The target was the helix-turn-helix domain of an RpiR family protein from Bacillus.

Target sequence: MKSLYRILELEKDEISSSEKLILLTIAIYSDNKFIPFSITELENYSNLSRATVTRLVKQLEEKGFIEVQRNGTATNSYKVTL

Starting minibinder sequence: MTPEEIDRTAAELAQSAKDDGDTELALAFLAFRVQLALKVGDTEKARENLDEYKAYAEENGEERGASVPEAAKSYARAIAQ

The predicted pose of the binder on its target:
Amino acid sequence: MKSLYRILELEKDEISSSEKLILLTIAIYSDNKFIPFSITELENYSNLSRATVTRLVKQLEEKGFIEVQRNGTATNSYKVTL
Amino acid sequence: MTPEEIDRTAAELAQSAKDDGDTELALAFLAFRVQLALKVGDTEKARENLDEYKAYAEENGEERGASVPEAAKSYARAIAQ
């Protein structure tokens, strides 16, 4: 649960509300580990469109708030790095 | 930070999205509140939050095909366990 707290502490000029939602969705199932999430699963859990989820994931990776692992699987894995 | 503090902040973010007219984001934060309640094992809170999620979707005419009704069914099944 510490990751959830750190995500909520981020200011609005650092991260948008939509980006915060994606981080919270990953963090609720992650425990400082890479966890596999398909884009479809992120859509379902976040209740946002595929295009929105795809954009937000790229933005979060560019900002350094998540790490994306593509280590030989078809499904990407994500870890919150806060 | 306690689960209750996390839930309160998520409720505030849902309200902010509502104030901005972003129905999709508001629904997403309400859905997060259901997921959080289920994660901590508070099924009564999960039911309350699910009712709020459904009420907001109905109140705002959010008819996104099957997405909202299917999500609500999934949450209801998890609550019943």
């Amino acid at each position: 649960m510490k990751s959830l707290y750190r995500i909520l502490e981020l200011e609005k000029d650092e991260i948008s509300s939509s980006e915060k939602l994606i981080l919270l969705t990953i963090a609720i199932y992650s425990d400082n580990k890479f966890i596999p999430f398909s884009i479809t699963e992120l859509e379902n859990y976040s209740n946002l469109s595929r295009a929105t989820v795809t954009r937000l994931v790229k933005q979060l990776e560019e900002k350094g708030f998540i790490e994306v692992q593509r280590n030989g699987t078809a499904t990407n894995s994500y870890k919150v790095t806060l | 930070m306690t689960p209750e503090e996390i839930d309160r902040t998520a409720a505030e973010l849902a309200q902010s999205a509502k104030d901005d007219g972003d129905t999709e984001l508001a629904l997403a934060f309400l859905a997060f509140r259901v997921q959080l309640a289920l994660k901590v094992g508070d099924t009564e809170k999960a039911r309350e939050n699910l009712d709020e999620y459904k009420a907001y979707a109905e109140e705002n005419g959010e008819e996104r095909g099957a997405s909202v009704p299917e999500a609500a069914k999934s949450y209801a099944r998890a609550i019943a366990q």

All structures and binding effects described here came from computation rather than measurement.

## Variant 1: Ala31Leu

Ala31Leu, in binder helix 2, left predicted affinity about the same. Alanine had made no consistent contact, and the longer leucine only grazed target Tyr45. Binder Ala71 also reached that ring, while contacts with target Leu8 and Leu48 were lost elsewhere. The starting design remained the parent.

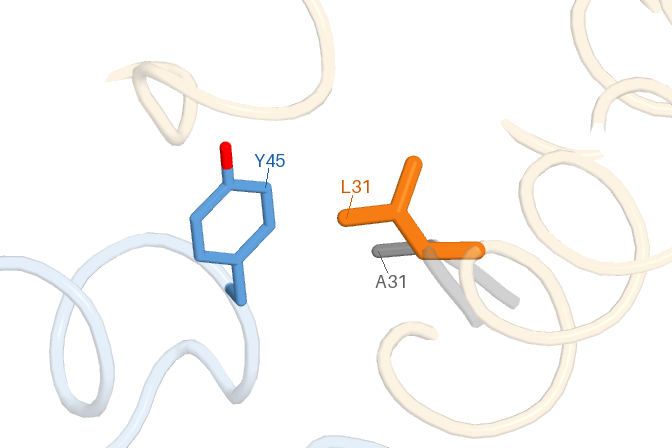
Ala31Leu beside target Tyr45, with the old side chain in gray, the new one in orange and the target in blue. The close-ups each come from a single predicted structure, whose polar contacts are dashed; the text goes by what most predictions agree on, which may be fewer bonds.

## Variant 2: Leu27Phe + Ala28Asp + Phe29Arg

Leu27Phe + Ala28Asp + Phe29Arg, all in helix 2, gave a far poorer predicted binder. In the parent, Ala28 and Phe29 had rested against target Leu21, and Leu27 had brushed target Asn47. The variant could not be placed reliably. Charges beside a hydrophobic leucine were a plausible cause, though the mutations were not separated.

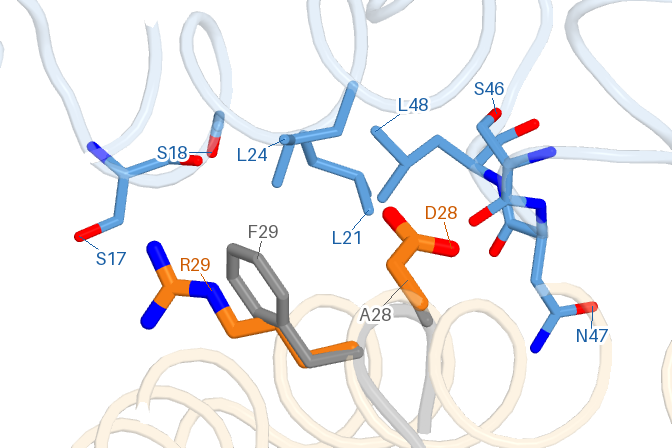
Phe29Arg and Ala28Asp overlaid on the parent's pose, near target Ser17, Leu21, Leu24 and Ser46.

## Variant 3: Asp51Arg

Asp51Arg, in helix 3, was computed to be neutral. Neither side chain steadily touched the target, which probably explained why the charge reversal was tolerated. Elsewhere, binder Tyr75 gained a hydrogen bond to the backbone of target Tyr45, and binder Met1 left target Leu8. The mutation was not kept.

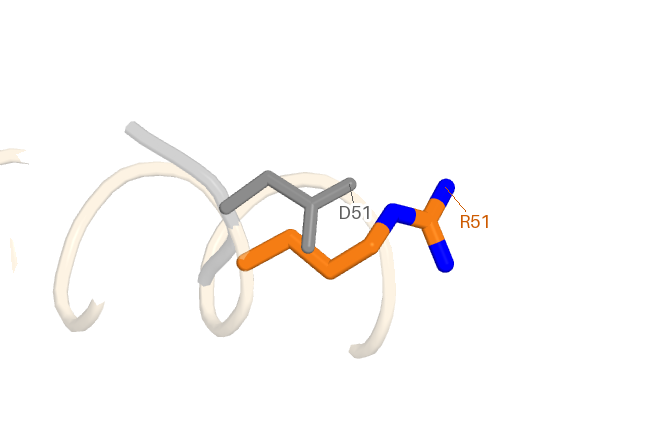
Asp51Arg, with no target residue near enough to be drawn.

## Variant 4: Leu13Asn + Gln35Leu + Lys39Phe

Predicted affinity was much lower with Leu13Asn + Gln35Leu + Lys39Phe, and no dependable pose emerged. On helix 2, Gln35 had hydrogen-bonded to target Tyr29 and the Tyr45 backbone, and Lys39 to the backbone of target Ile28. Leucine and phenylalanine side chains cannot form such bonds, which may have contributed. Leu13, in helix 1, had touched the target only lightly.

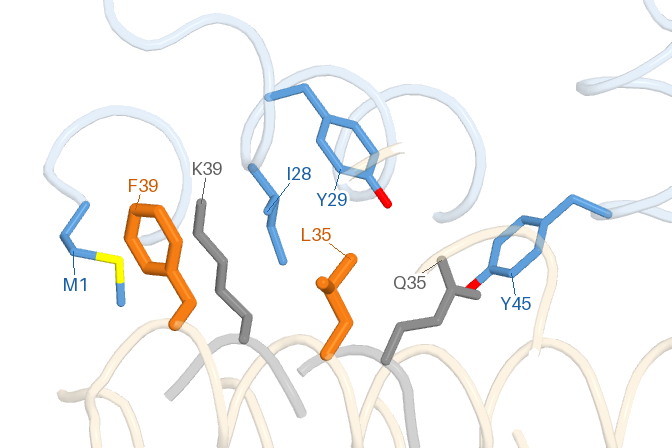
Gln35Leu and Lys39Phe with target Met1, Ile28, Tyr29 and Tyr45.

## Variant 5: Met1Lys + Phe32Tyr + Gln35Val

Met1Lys + Phe32Tyr + Gln35Val was computed to be unfavorable. The binder's N-terminal Met1 had lain against target Tyr5 and Leu8, and Phe32, in helix 2, against target Leu24 and Ile28. The variant's placement was uncertain. Added polarity at these hydrophobic contacts could have been responsible, as could removal of the hydrogen-bonding amide of binder Gln35.

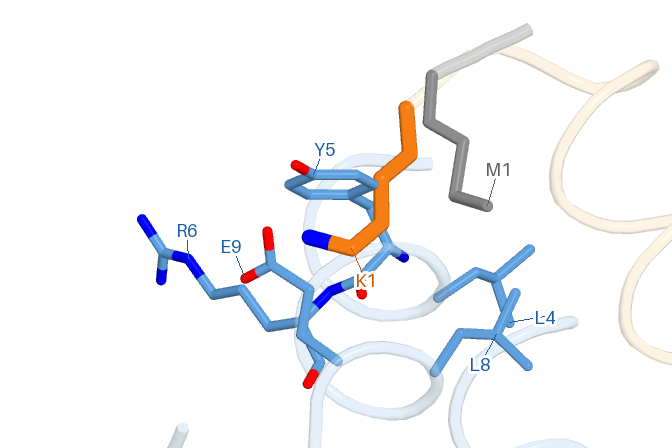
Met1Lys overlaid on the parent's pose, near target Leu4, Tyr5 and Leu8.

## Variant 6: Leu25Phe + Phe32Ser + Lys39Arg

The helix 2 mutations Leu25Phe + Phe32Ser + Lys39Arg made little difference to predicted affinity. The pose shifted, and Phe25 settled against target Lys12, Ser16, Ser17 and Lys20, whereas leucine had made only glancing contacts. The small Ser32 retained target Leu24 but lost Ile28, while Arg39 preserved the bond to that isoleucine's backbone. New salt bridges from binder Asp20 and Asp22 to target Lys12 may have offset lost packing. The parent stayed unchanged.

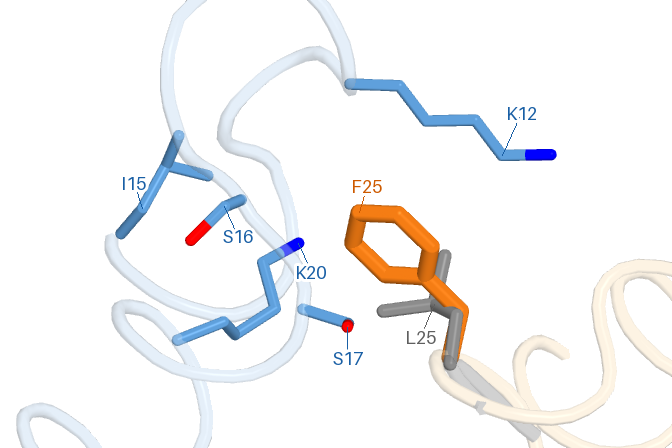
Leu25Phe near target Lys12, Ser16, Ser17 and Lys20, with the parent overlaid on the new pose.

## Variant 7: Ile6Met + Phe29Tyr + Tyr75Phe

Ile6Met + Phe29Tyr + Tyr75Phe produced a better predicted binder, which became the parent. In helix 2, binder Tyr29 kept the ring's packing against target Ser17 and Leu21 and added hydrogen bonds to their backbones, as its hydroxyl allowed. Met6, in helix 1, reached target Tyr5 as well as Leu4 and Leu8, and Phe75, in helix 4, skimmed target Tyr45. Any of these mutations could have supplied the gain.

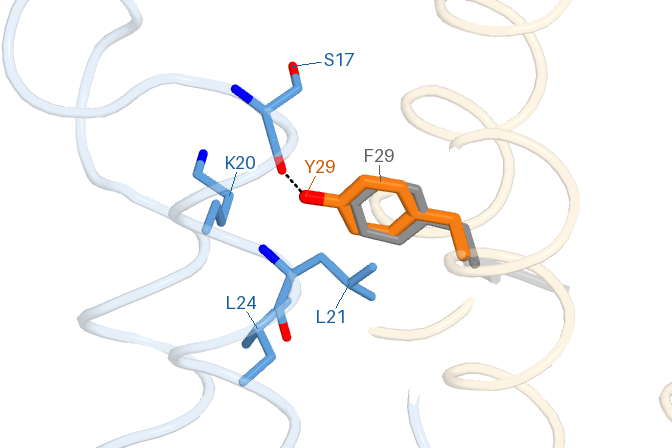
Phe29Tyr with target Ser17, Lys20, Leu21 and Leu24.

## Variant 8: Ala28Gly

Predicted affinity was higher with Ala28Gly, in helix 2, and the mutation was carried forward. Alanine had pressed against target Leu21 and Ser46, which glycine hardly touched. However, binder Leu27 now met target Asn47, binder Gln35 met target Ile28, and binder Ser74 hydrogen-bonded to target Tyr45. Removing the methyl group probably let the surrounding surfaces fit more closely.

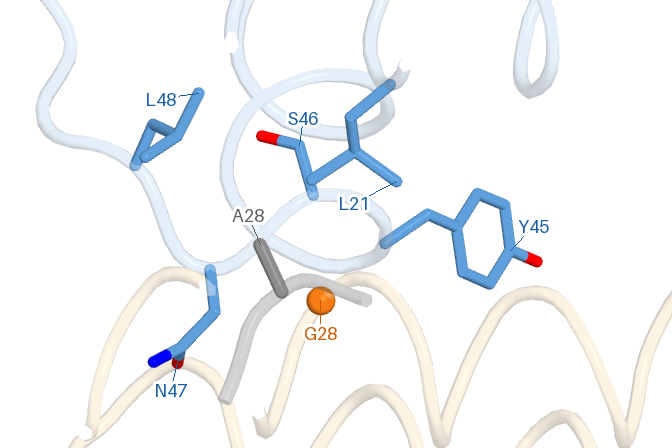
Ala28Gly with target Leu21, Tyr45, Ser46 and Asn47.

## Variant 9: Lys39Leu

Lys39Leu, late in helix 2, had no appreciable computed effect and was not kept. Leucine covered target Met1 and Ile28 as lysine had, but gave up the hydrogen bond to the Ile28 backbone. This suggested that nonpolar packing was enough at this position.

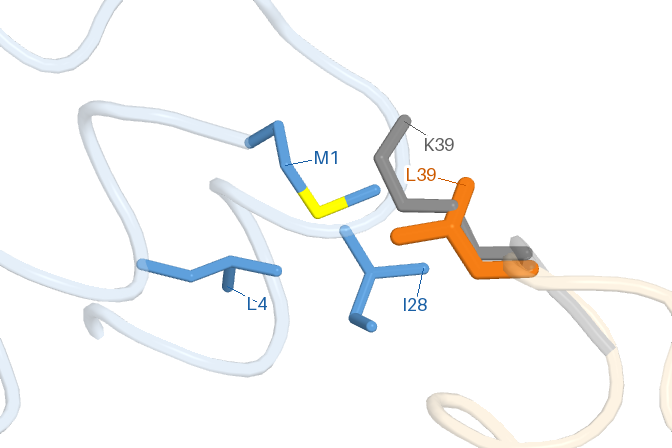
Lys39Leu with target Met1, Leu4 and Ile28.

## Variant 10: Leu36Phe

With Leu36Phe, in helix 2, predicted affinity stayed level with the parent's. Leucine had contacted target Ile28, while the larger ring lay against target Met1 and Leu4 instead. One hydrophobic contact apparently substituted for another, and leucine was retained.

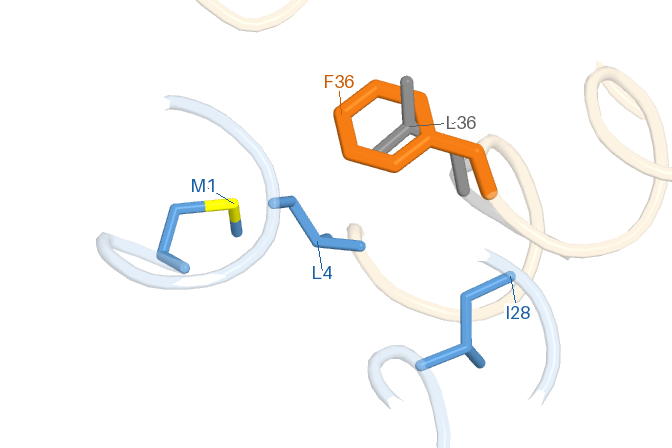
Leu36Phe with target Met1, Leu4 and Ile28.

## Variant 11: Met1Ile + Leu25His + Phe75Ile

Met1Ile + Leu25His + Phe75Ile was computed to be strongly unfavorable. Binder Ile1 still touched target Tyr5, but His25 traded packing against target Leu21 for a hydrogen bond to Ser18, and Ile75 lost target Tyr45. Binder Tyr29 also lost its bonds to the target backbone, though it formed another to Ser17. Reduced hydrophobic cover on target Leu21 and Tyr45 may have contributed.

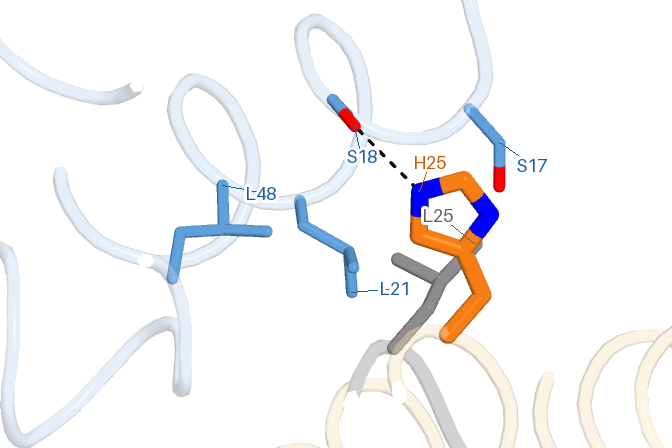
Leu25His with target Ser17, Ser18, Leu21 and Leu48.

## Variant 12: Leu25Phe

Leu25Phe alone, in helix 2, gave a much poorer predicted binder. The ring lay against target Ser18 and Leu48 instead of Ser17 and Leu21, and binder Tyr29 lost its bond to the Leu21 backbone. Phenylalanine seemed to fit this pose badly. Its tolerance in variant 6 had come with a different parent, companion mutations and a shifted pose.

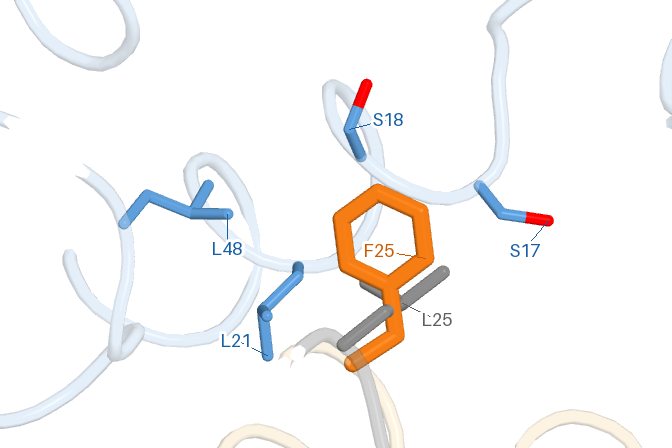
Leu25Phe with target Ser17, Ser18, Leu21 and Leu48.

## Variant 13: Ala31Val + Gln35Ser + Val68Leu

Ala31Val + Gln35Ser + Val68Leu lowered predicted affinity. In helix 2, Val31 gained packing against target Tyr45, but Ser35 lost both that ring and the hydrogen bond to target Tyr29. In helix 4, Leu68 lost valine's faint contact with target Asn47. Serine was probably too short to replace glutamine, although its effect was not isolated.

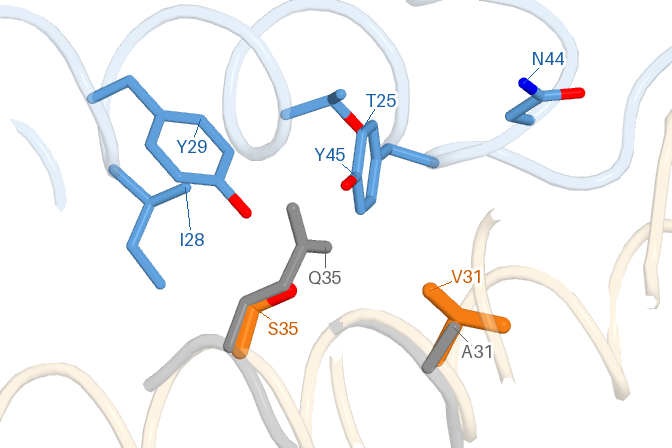
Gln35Ser and Ala31Val with target Ile28, Tyr29 and Tyr45.

## Variant 14: Ser74Ile

Ser74Ile, in helix 4, was computed to be favorable and joined the parent. Serine's hydrogen bond to target Tyr45 gave way to packing against the same residue. Binder Gln35 also gained packing against target Tyr29 and a bond to the Tyr45 backbone. Covering the aromatic ring was probably worth more than a polar bond that water could also supply.

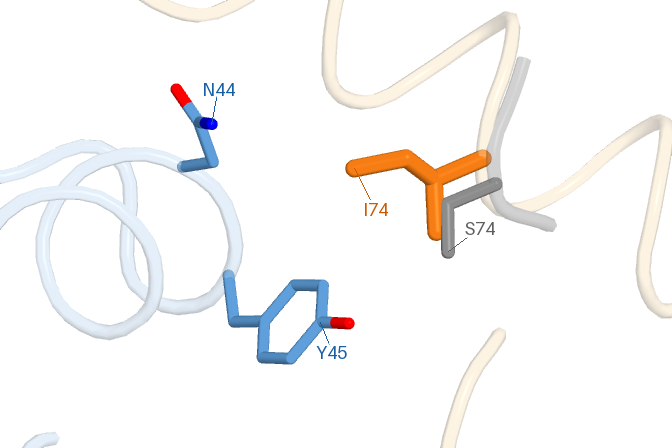
Ser74Ile with target Asn44 and Tyr45.

## Variant 15: Met1Val + Leu36Arg + Ser67Lys

Predicted affinity was far lower for Met1Val + Leu36Arg + Ser67Lys. Binder Val1 stayed on target Tyr5, but Arg36 moved from target Ile28 to Leu4, bringing a charge to a hydrophobic patch. In helix 4, Lys67 lost serine's bond to the backbone of target Glu43 and its contact with Asn44. Either charged replacement could have been costly.

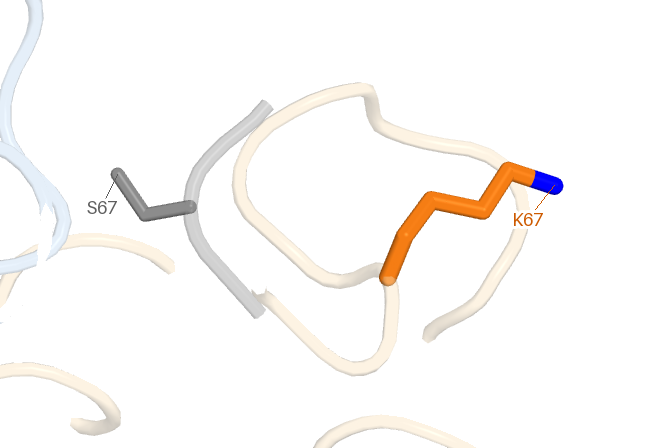
Ser67Lys with the parent overlaid on the new pose and no target residue close enough to draw.

## Variant 16: Pro3Ala + Ile74Val + Phe75Glu

Pro3Ala + Ile74Val + Phe75Glu yielded a far poorer predicted binder. Ala3, in helix 1, lost only proline's marginal contact with target Met1, and Val74 still touched target Tyr45. Glu75, however, left Tyr45 for target Tyr29. Replacing an aromatic partner of Tyr45 with a carboxylate was a likely cost, though it was not tested alone.

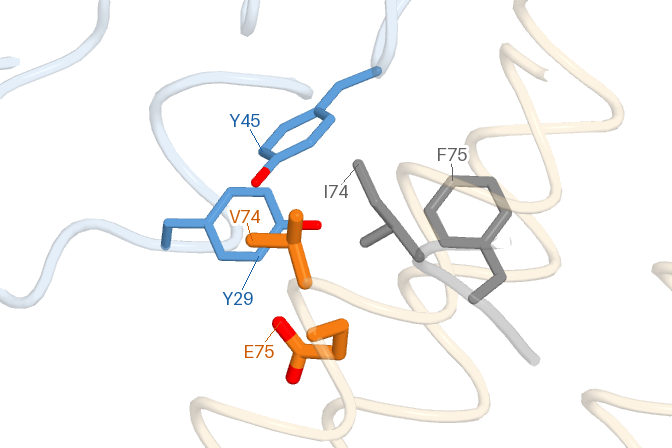
Ile74Val and Phe75Glu near target Tyr29 and Tyr45, with the parent overlaid on the new pose.

## The resulting design

The best design was variant 14, carrying Ile6Met + Ala28Gly + Phe29Tyr + Ser74Ile + Tyr75Phe. Its predicted affinity was far higher than the starting design's, and its interface was modelled with confidence.

Final sequence: MTPEEMDRTAAELAQSAKDDGDTELALGYLAFRVQLALKVGDTEKARENLDEYKAYAEENGEERGASVPEAAKIFARAIAQ

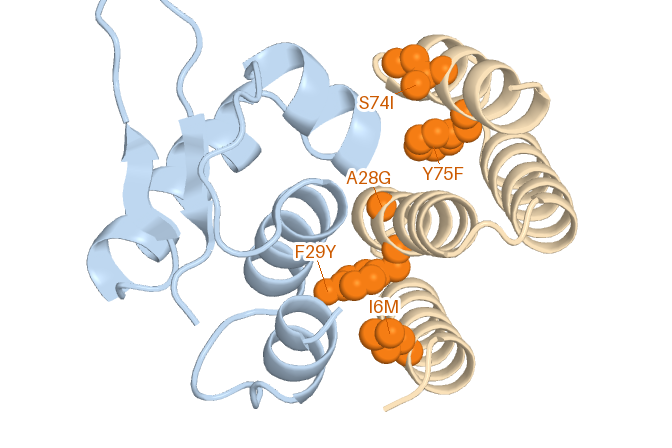
The final complex, with the target in pale blue, the binder in pale orange and side chains that differ from the start as orange spheres.

The predictions favored an interface centered on binder helix 2. Around target Ser17 and Leu21, they preferred leucine at binder position 25, glycine at 28 and a tyrosine at 29 that both packed and bonded to the backbone. Binder Phe32 and Leu36 covered the hydrophobic patch around target Ile28, while the long, polar Gln35 bridged target Tyr29 and Tyr45. Position 36 also accepted phenylalanine, and 39 accepted leucine. On the flanks, the favored side chains were hydrophobic: binder Met6 against target Leu4 and Leu8, and binder Ile74 and Phe75 against target Tyr45.

The predictions disfavored phenylalanine at binder position 25 in this pose. They also argued against histidine there, replacing Gln35 or Ser67, and introducing charges at 28, 29, 36 or 75. These latter cautions, like the preferences for Met6, Tyr29 and Phe75, rested on combined mutations and were less certain than the isolated gains from Ala28Gly and Ser74Ile.